# Antibody mutations at a helical surface of the RelE toxin

The target is RelE, the toxin of a bacterial toxin-antitoxin addiction module. Its binding site lies mainly on helices, with neighboring strands and loops, and mixes hydrophobic, polar and charged side chains.

Target sequence: MSRIVTFYKTIDGRCPIQYFLDSLPSKVTQKVTWILSLLEDLDVVPSSYFKKLVGTEEIWECRIQFGSNAYRIFCFFVDNSVIVLTHGFIKKSQKIPKYEIEKAEAYRRDFLERRKRHE

Starting antibody Fv: VH: EVQLVESGGGLVKPGGSLRLSCAASGFTFSIHRMNWVRQAPGKGLEWVGRIKSKGNGAPTDYAAPVKGRFTISRDDSKNTLYLQMNSLKSEDTAVYYCTTEGISVRSYNGLAYWGQGTLVTVSS VL: QSVLTQPPSVSGAPGQRVTISCTGSSSNIGGGNWVYWYQQLPGTAPKLIIYGNSNRPSGVPDRFSASKSGPSASLAITGLQAEDEADYYCQSYDDSLGDAEVFGTGTKVTVL

Here is the predicted structure of the unmutated complex.
């Protein structure tokens, strides 16, 4: 069972996850893309790389450690076979800022509302 | 379909200037980093430089042989990448390609799309 | 500046296997940067045939394969065909040059 990983885009064509990936050193983006490929290839992805975000119903986090930095990419599922990446950030503290969660939830809502209009 | 079309090549004397353009279509140009790669006649590929998205401030990086002489810019409203070449030397004679990286998670950082190139000849 | 080293040429008869080496340094391949391979047919732009060390884009035959070990990478072509006659380049990123892209010196594959 393979999945498809795709990027959320705003209505005006901006792509927050692409801007994040573009901001990173090449070694980091290489590791990020390897971990994202696991989401497409593995039926069960180890929780060290991928887990549901506690306190949300629909948001998942992709977890990347590289050197001293902990990177996070938020995403959500569509139809159990499509994973939509919303955005990424560097985790600066033990707790994920609430505004990052709210951002992912807003992107998910926008995606689903626009999908309904075109269906 | 993704398309990249270079233009503006030609014959120029040493010390001269030339501006190349690359018209892009079939993808969201504004979110992708863009590259110039050149190939002297009968020689190998050589990276010239890169410009990142405007969302990241459009920073540029250059190969040492062209740093200070070449400038990469982009106009996202026209889906166009530019290469301004100043103080041209005979060793700048090459076919110039514009390229962009792959748009899938598996091919990120690979140069998946290439134009057909435009020839620049620097000769007396 | 930095360049990845490839043999200038390799040759094989139809149906044979040829390999192309690509040797870098600790600032590029040996430092963990990934390797990409390009095929350039005569008079055409390069085409990406291997990404992320060993993956094939859609449409690239499975007789092309690649691997990476330490500072070196290798491209293999099995079942060599006349249409494989081309120039082949490896490419990576170099840490010492601010993530500059670096290409290999290129290898001409000749089908005998």
């Amino acid at each position: 069972m393979s999945r498809i990983v795709t990027f959320y885009k705003t209505i005006d064509g901006r792509c927050p996850i692409q801007y994040f990936l573009d901001s990173l050193p090449s070694k980091v983006t290489q590791k990020v893309t390897w971990i994202l490929s696991l989401l497409e290839d593995l039926d069960v992805v180890p929780s060290s790389y991928f887990k549901k975000l506690v306190g949300t119903e629909e948001i998942w986090e992709c977890r990347i450690q590289f050197g001293s930095n902990a990177y996070r990419i938020f995403c959500f599922f569509v139809d159990n076979s499509v994973i939509v990446l919303t955005h990424g950030f560097i985790k600066k503290s033990q707790k994920i800022p609430k505004y990052e969660i709210e951002k992912a939830e807003a992107y998910r809502r926008d995606f689903l509302e626009r999908r309904k209009r075109h269906e | 379909e993704v398309q990249l079309v270079e233009s503006g090549g030609g014959l120029v004397k040493p010390g001269g200037s030339l501006r190349l353009s690359c018209a892009a279509s079939g993808f969201t140009f504004s979110i992708h980093r863009m590259n110039w790669v050149r190939q002297a006649p009968g020689k190998g590929l050589e990276w010239v430089g890169r410009i990142k998205s405007k969302g990241n401030g459009a920073p540029t990086d250059y190969a040492a042989p062209v740093k200070g002489r070449f400038t990469i810019s982009r106009d996202d409203s026209k889906n166009t990448l530019y290469l301004q070449m100043n103080s041209l030397k005979s060793e700048d004679t090459a076919v110039y390609y514009c390229t962009t990286e792959g748009i899938s998670v598996r091919s990120y950082n690979g140069l998946a799309y290439w134009g057909q190139g435009t020839l620049v000849t620097v000769s007396s | 500046q930095s360049v990845l080293t490839q043999p200038p040429s390799v040759s094989g008869a139809p149906g044979q296997r040829v390999t192309i080496s690509c040797t870098g340094s600790s600032s590029n391949i040996g430092g963990g940067n990934w390797v990409y391979w390009y095929q350039q047919l005569p008079g055409t732009a390069p085409k990406l045939i291997i990404y992320g060390n060993s993956n094939r884009p859609s449409g690239v035959p499975d007789r092309f394969s690649a691997s990476k070990s330490g500072p070196s990478a290798s491209l293999a072509i099995t079942g060599l065909q006349a249409e494989d006659e081309a120039d082949y380049y490896c490419q990576s990123y170099d840490d010492s040059l601010g993530d500059a892209e670096v290409f290999g010196t290129g290898t001409k594959v000749t089908v005998l």

Numbering is sequential along each chain. All structures and outcomes here are computed, not measured in a laboratory. Each mutant is built from and compared with the reference, the best design so far.

At the start, heavy-chain CDR-H1 and CDR-H2 gather around target Tyr19 and Asp22, while CDR-H3 reaches from target Phe7 to Glu40 and Asp41. The light chain meets target Ser26, Lys27, Gln30 and Trp34.

## Light-chain Asn33 to Ile

Changing Asn33 to Ile in CDR-L1 is computed to be favorable. Ile keeps the packing against target Lys27 but cannot hydrogen-bond to target Gln30 as Asn did. The backbone of light-chain Gly32 now bonds to Gln30, which may free position 33 to be nonpolar. This mutant becomes the reference.

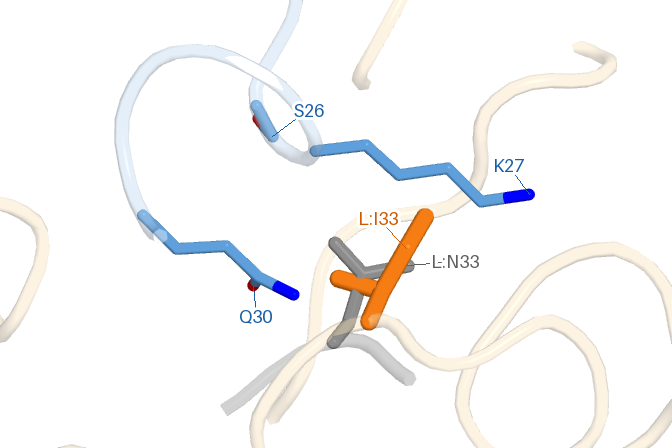
Light-chain Asn33 (old side chain, gray) to Ile (new, orange), with target Ser26, Lys27 and Gln30 in blue. Here and below, any dashes link polar atoms that lie close in one sampled model; some don't hold up in repeat predictions, and the text doesn't count them.

## Heavy-chain Arg106 to Lys and Asn109 to Phe

With Lys106 and Phe109 in CDR-H3, the design ranks higher. Lys preserves Arg's salt bridges to target Glu40 and Asp41 and packs against Ser37. Asn109 only grazed the target, whereas Phe rests on target Thr29 and Gln30. The ring plausibly covers surface that Asn left exposed, though the mutations' effects cannot be separated. Both carry forward.

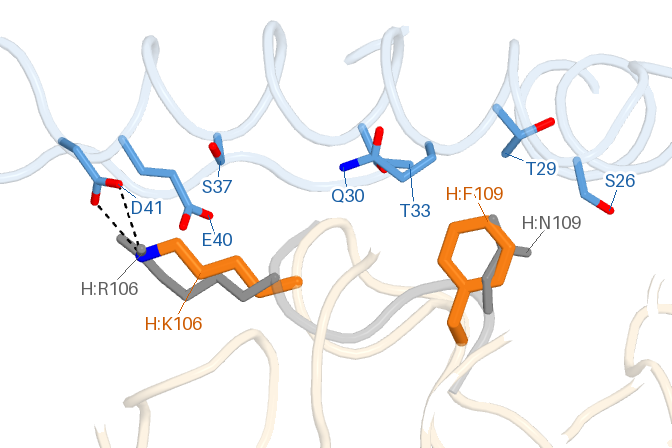
Heavy-chain Arg106 to Lys and Asn109 to Phe, with target Thr29, Gln30, Glu40 and Asp41.

## Light-chain Ile33 to Leu

Replacing Ile33 with Leu gives a poorer predicted binder. In the current reference, Ile lies against target Gln30; Leu shifts to Ser26 and Lys27, and light-chain Trp34 loses target Ser37. These side chains are isomers, so branching probably matters beyond hydrophobicity alone. Ile stays.

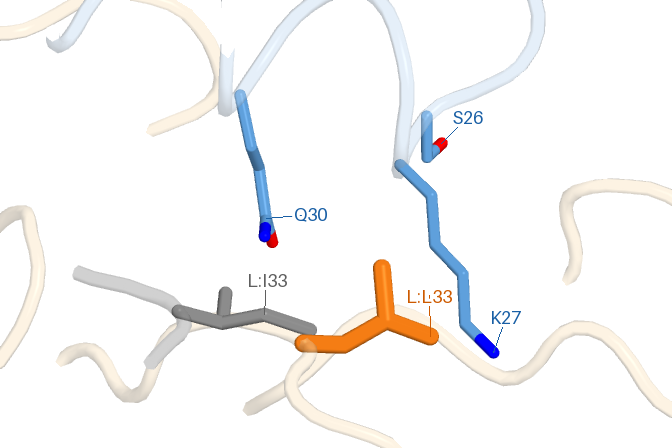
Light-chain Ile33 to Leu, with target Ser26, Lys27 and Gln30.

## Heavy-chain Gly55 to Lys, Ser104 to Thr and Tyr108 to Leu

The mutant carrying Lys55, Thr104 and Leu108 ranks lower. Tyr108 packed against target Leu21, Thr29 and Thr33, hydrogen-bonding to Asp22 and the backbone of Leu21 and Asp22. Leu keeps only Thr33. In CDR-H2, Lys55 adds packing on target Tyr19, while Thr104 makes no lasting contact. Losing the tyrosine is the likeliest cost.

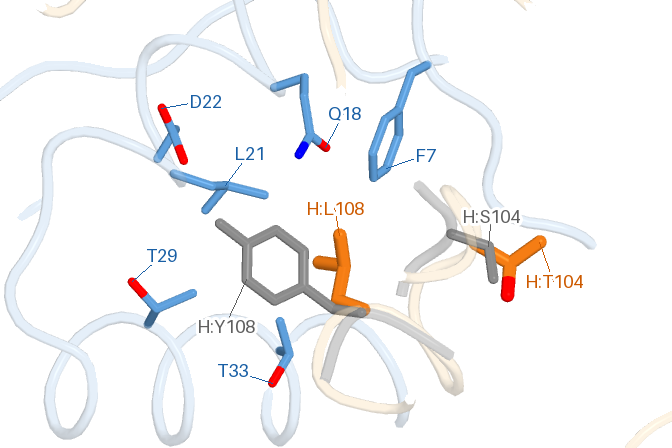
Heavy-chain Tyr108 to Leu and Ser104 to Thr, with target Phe7, Leu21, Asp22 and Thr33.

## Heavy-chain Tyr108 to Trp

Swapping Tyr108 for Trp is computed to be unfavorable. The larger ring retains the packing and extends it to target Phe7 and Gln18, but makes none of Tyr's hydrogen bonds. Extra surface apparently does not make up for the missing hydroxyl.

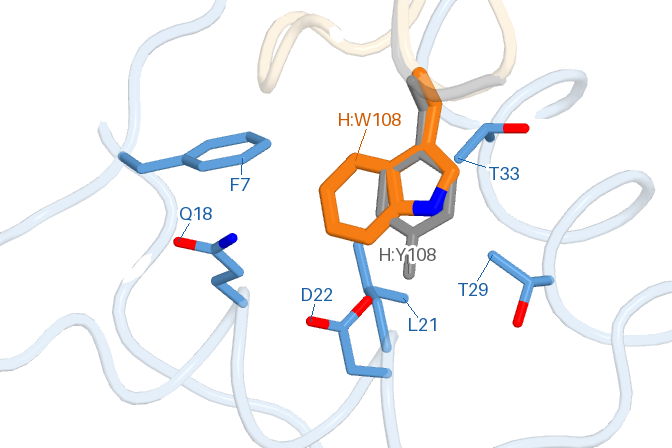
Heavy-chain Tyr108 to Trp, with target Phe7, Gln18, Leu21 and Asp22.

## Heavy-chain Phe109 to Thr

With Thr in place of Phe109, the antibody is predicted to bind worse. Packing on target Thr29 and Gln30 disappears, and neighboring heavy-chain Tyr108 loses hydrogen bonds. This single change suggests that the ring contributes directly and may also steady its neighbor.

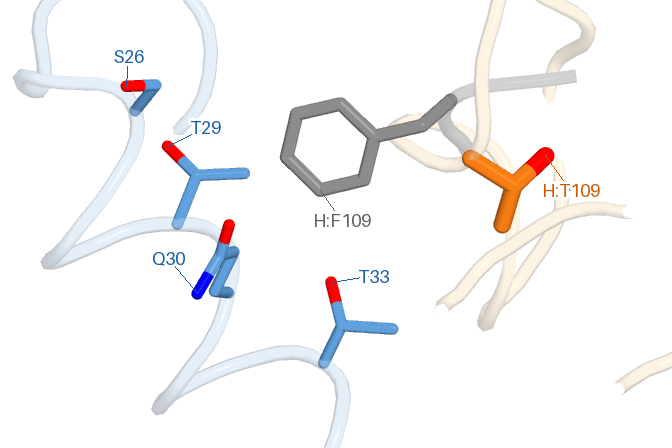
Heavy-chain Phe109 to Thr, with target Thr29 and Gln30.

## Heavy-chain Asn56 to Tyr, Ile103 to Tyr and Val105 to Thr

Together, Tyr56, Tyr103 and Thr105 are predicted to be very damaging. Tyr56 lacks Asn's hydrogen bond to the target Tyr19 backbone, and Tyr103 only brushes target Gln18, where Ile packed. Val105 sat among target Val5, Phe7, Thr33, Leu36 and Ser37; Thr keeps Val5 and Leu36 and bonds to Glu40. A hydroxyl may suit this largely nonpolar patch poorly, but any of the mutations could be responsible.

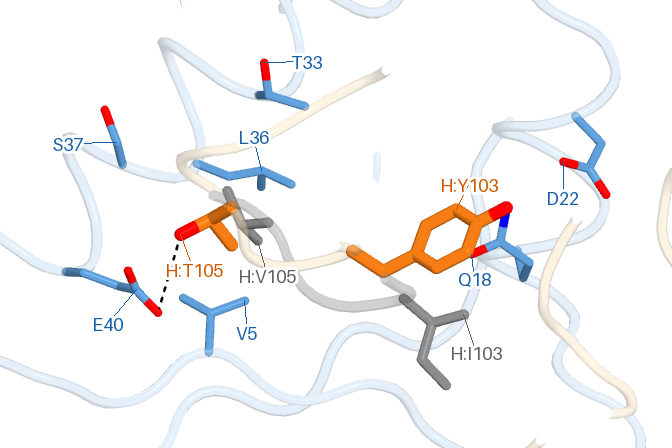
Heavy-chain Val105 to Thr and Ile103 to Tyr, with target Val5, Gln18, Leu36 and Glu40.

## Heavy-chain Asn56 to Arg, Ser104 to Phe and Tyr108 to Ser

Combining Arg56, Phe104 and Ser108 yields a much poorer predicted binder. Arg keeps the backbone bond to target Tyr19 but leaves Asp22, and Phe104 finds no stable partner. Ser108 scarcely reaches target Thr33. It has a hydroxyl, but presumably cannot deliver it to Asp22 without the ring.

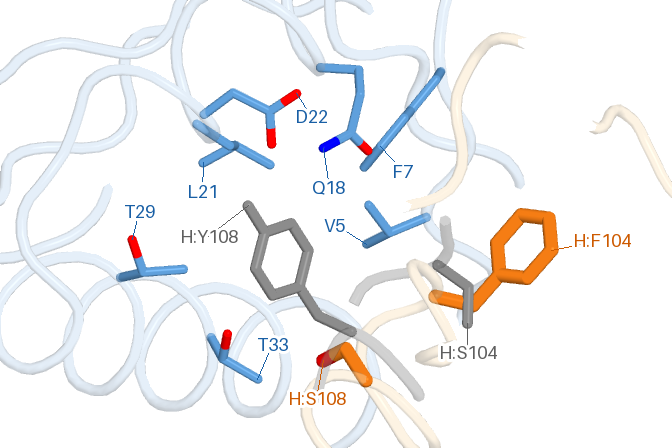
Heavy-chain Tyr108 to Ser and Ser104 to Phe, with target Phe7, Leu21, Asp22 and Thr33.

## Heavy-chain Ile103 to Ala and Phe109 to Arg

The Ala103 and Arg109 mutant ranks far lower. Ala gives up the contact with target Gln18, and Arg trades packing on target Thr29 and Gln30 for a hydrogen bond to Ser26. That bond seems a poor exchange for nonpolar packing at both positions.

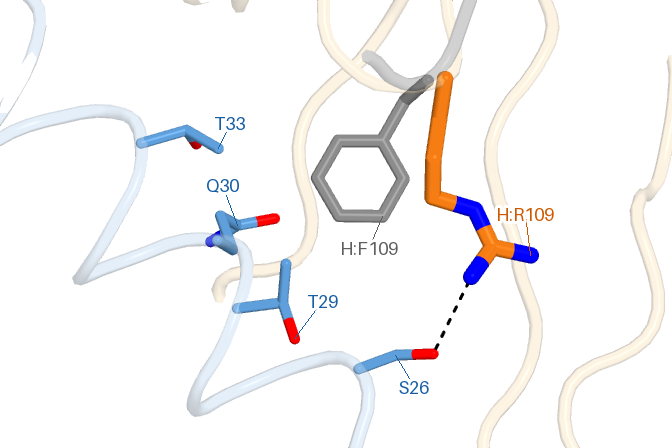
Heavy-chain Phe109 to Arg, with target Ser26, Thr29 and Gln30.

## Heavy-chain Val105 to Glu

Changing Val105 to Glu is predicted to be damaging. Glu packs on target Thr6 and Phe7 and bonds to the Phe7 backbone, abandoning Val5, Thr33, Leu36 and Ser37. A carboxylate is costly to bury, which may explain its departure from the patch Val filled.

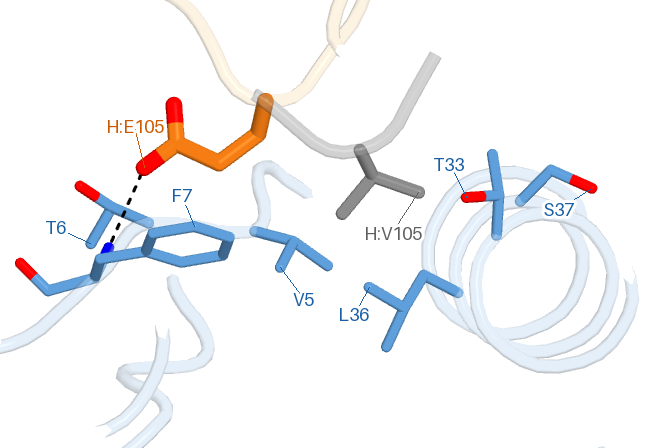
Heavy-chain Val105 to Glu, with target Val5, Thr6, Phe7 and Leu36.

## Heavy-chain Tyr108 to Ile

Ile in place of Tyr108 is computed to be strongly unfavorable. Only the packing on target Thr33 survives, and both heavy-chain Phe109 and light-chain Ile33 lose target Gln30. The tyrosine may therefore help seat the surrounding loops.

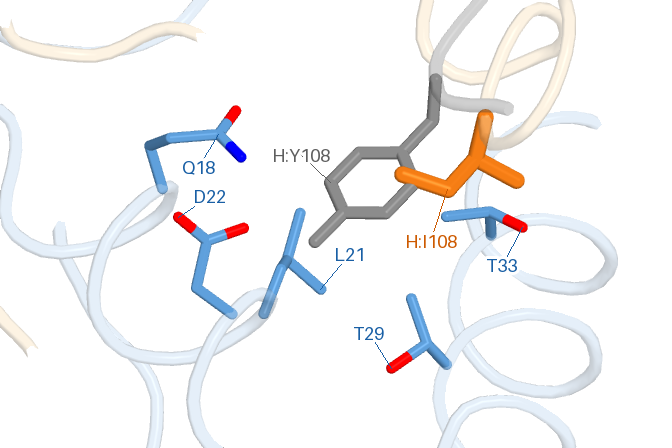
Heavy-chain Tyr108 to Ile, with target Leu21, Asp22, Thr29 and Thr33.

## Heavy-chain Tyr108 to Leu

On its own, Tyr108 to Leu is predicted to bind far worse. Leu again holds only target Thr33, and heavy-chain Lys106 loses its salt bridge to target Glu40. An aliphatic side chain seems unable to replace the ring and hydroxyl. The earlier mutant containing Leu108 fell less, perhaps cushioned by its other mutations.

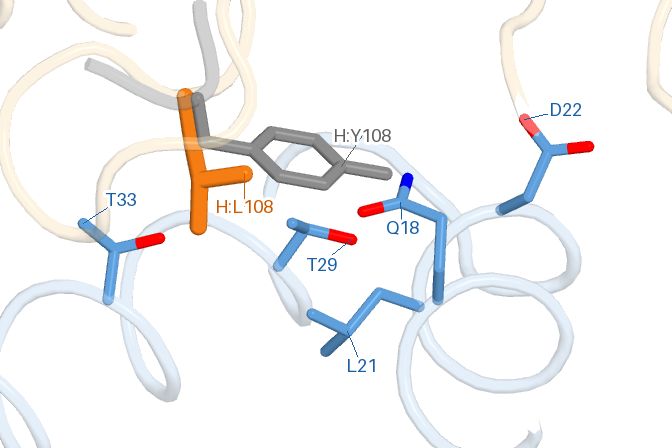
Heavy-chain Tyr108 to Leu, with target Leu21, Asp22, Thr29 and Thr33.

## Heavy-chain Asn56 to Pro and light-chain Tyr93 to Arg

Pairing Pro56 with Arg93 makes a much poorer predicted binder. Pro has no hydrogen-bond donor and loses target Tyr19, keeping only Asp22. In CDR-L3, Arg still bonds to target Ser26 but lacks Tyr's packing there. Either loss could matter.

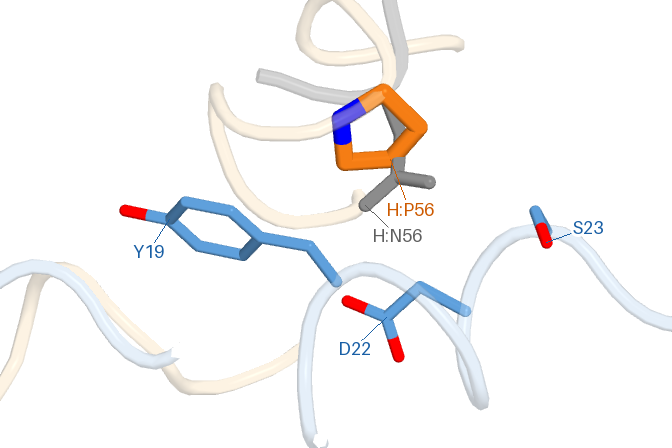
Heavy-chain Asn56 to Pro, with target Tyr19, Asp22 and Ser23.

## Heavy-chain Arg33 to Pro

Replacing Arg33 with Pro in CDR-H1 ranks lower. Pro still touches target Asp22, but the salt bridge is gone, and heavy-chain Lys52 and Asn56 stop packing on that aspartate. The acid likely needs its positive partner, although proline may also distort the loop.

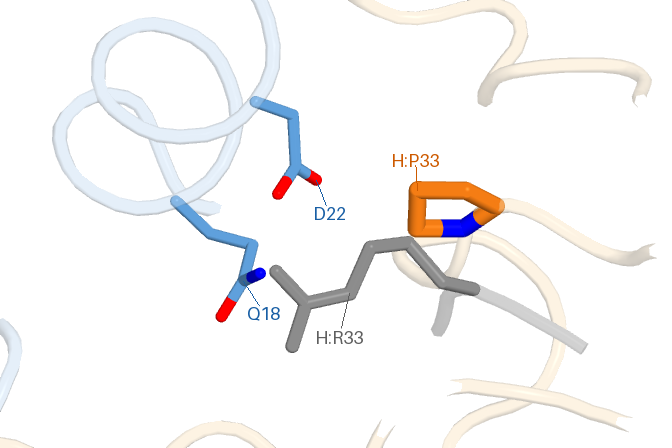
Heavy-chain Arg33 to Pro, with target Gln18 and Asp22.

## Heavy-chain Tyr108 to Gly and light-chain Tyr93 to Asp

Gly108 with Asp93 is predicted to be highly damaging. Asp retains both the hydrogen bond and the packing at target Ser26, whereas Gly leaves only a faint contact with target Thr33. The emptied space at 108 is the more probable cause.

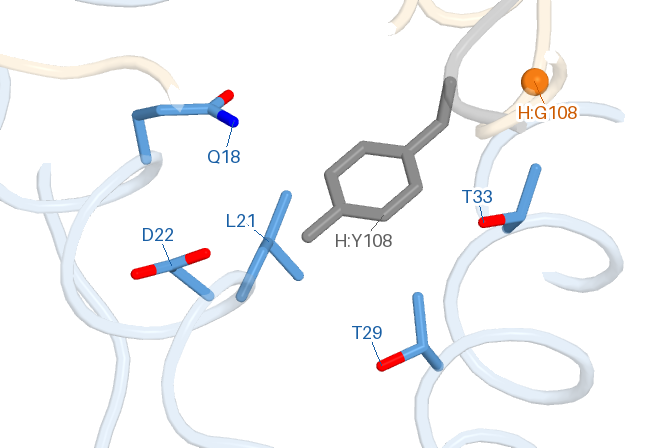
Heavy-chain Tyr108 to Gly, with target Leu21, Asp22, Thr29 and Thr33.

## Heavy-chain Ser104 to Asp, light-chain Tyr93 to Thr and Asp99 to Ala

A design with Asp104, Thr93 and Ala99 ranks much lower. Thr loses Tyr's bond and packing at target Ser26, while Asp104 and Ala99 lose contacts that were already marginal. Light-chain Asp95 also drops its salt bridge to target Lys27. A loosened CDR-L3 may contribute, but no mutation is tested alone.

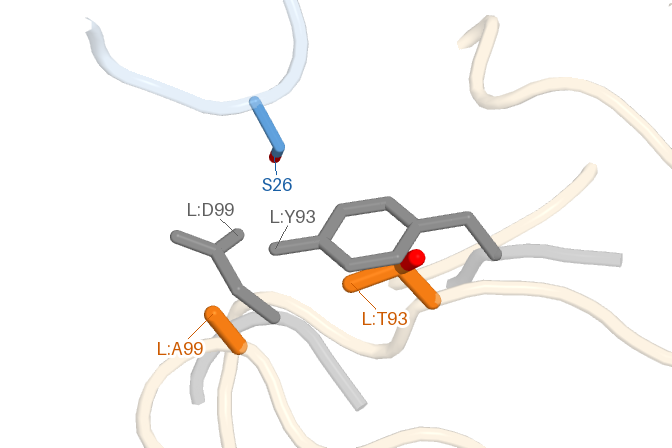
Light-chain Tyr93 to Thr and Asp99 to Ala, with target Ser26.

## Heavy-chain His32 to Tyr, Ile103 to Leu and Gly110 to Ala

Introducing Tyr32, Leu103 and Ala110 is predicted to be advantageous. Leu keeps Ile's contact with target Gln18 and adds Phe7. Heavy-chain Tyr108 also gains Phe7 and shifts its backbone bonding from target Leu21 and Asp22 to Gln18, so those earlier bonds appear replaceable. Positions 32 and 110 make no lasting target contact before or after, though they might shape the loops. The credit belongs to the set, which carries forward.

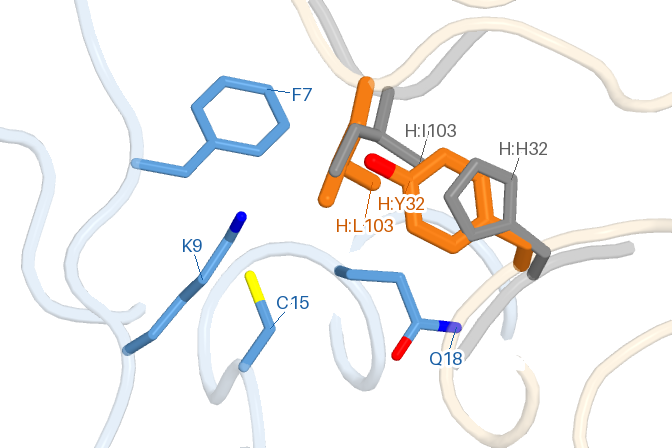
Heavy-chain Ile103 to Leu and His32 to Tyr, with target Phe7, Lys9, Cys15 and Gln18.

## The resulting design

This last reference is the best overall, ranking far above the start with a confidently predicted interface. It carries light-chain Ile33 and heavy-chain Tyr32, Leu103, Lys106, Phe109 and Ala110.

Final sequence: VH: EVQLVESGGGLVKPGGSLRLSCAASGFTFSIYRMNWVRQAPGKGLEWVGRIKSKGNGAPTDYAAPVKGRFTISRDDSKNTLYLQMNSLKSEDTAVYYCTTEGLSVKSYFALAYWGQGTLVTVSS VL: QSVLTQPPSVSGAPGQRVTISCTGSSSNIGGGIWVYWYQQLPGTAPKLIIYGNSNRPSGVPDRFSASKSGPSASLAITGLQAEDEADYYCQSYDDSLGDAEVFGTGTKVTVL

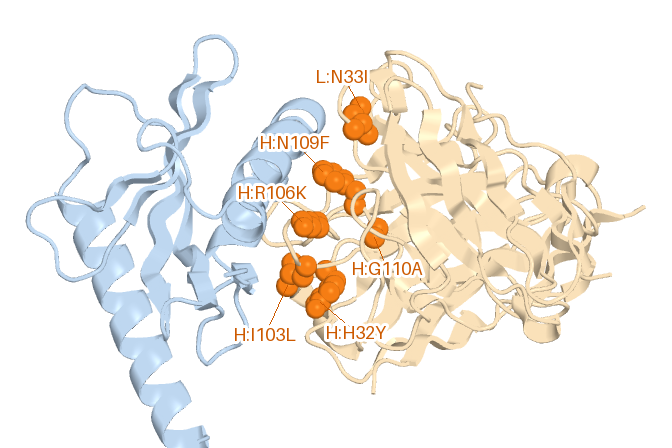
The final complex, with the target pale blue, the antibody pale orange and side chains that differ from the start as orange spheres.

## What RelE wants from a binder

The predictions favor a CDR-H3 built around heavy-chain Tyr108, which packs on target Phe7, Leu21, Thr29 and Thr33 while hydrogen-bonding to Asp22. Every replacement tried ranks lower. Around it, the heavy chain does best with compact, nonpolar Val105 against target Phe7 and Leu36, aliphatic Leu103 against Phe7 and Gln18, and aromatic Phe109 over Thr29 and Gln30. Light-chain position 33 does better with Ile than with Asn or Leu.

The best model also pairs charges: heavy-chain Arg33 with target Asp22, heavy-chain Lys106 with target Glu40 and Asp41, and light-chain Asp95 with target Lys27. Only Arg33 is tested by removing its charge. Heavy-chain Asn56 and light-chain Tyr93 seem worth keeping for their contacts with target Tyr19 and Ser26 respectively, although they change only alongside other mutations.

The predictions argue against losing the ring or hydroxyl at heavy-chain 108, placing polar or charged side chains at heavy-chain 105 or 109, and trading well-fitted packing for an isolated hydrogen bond.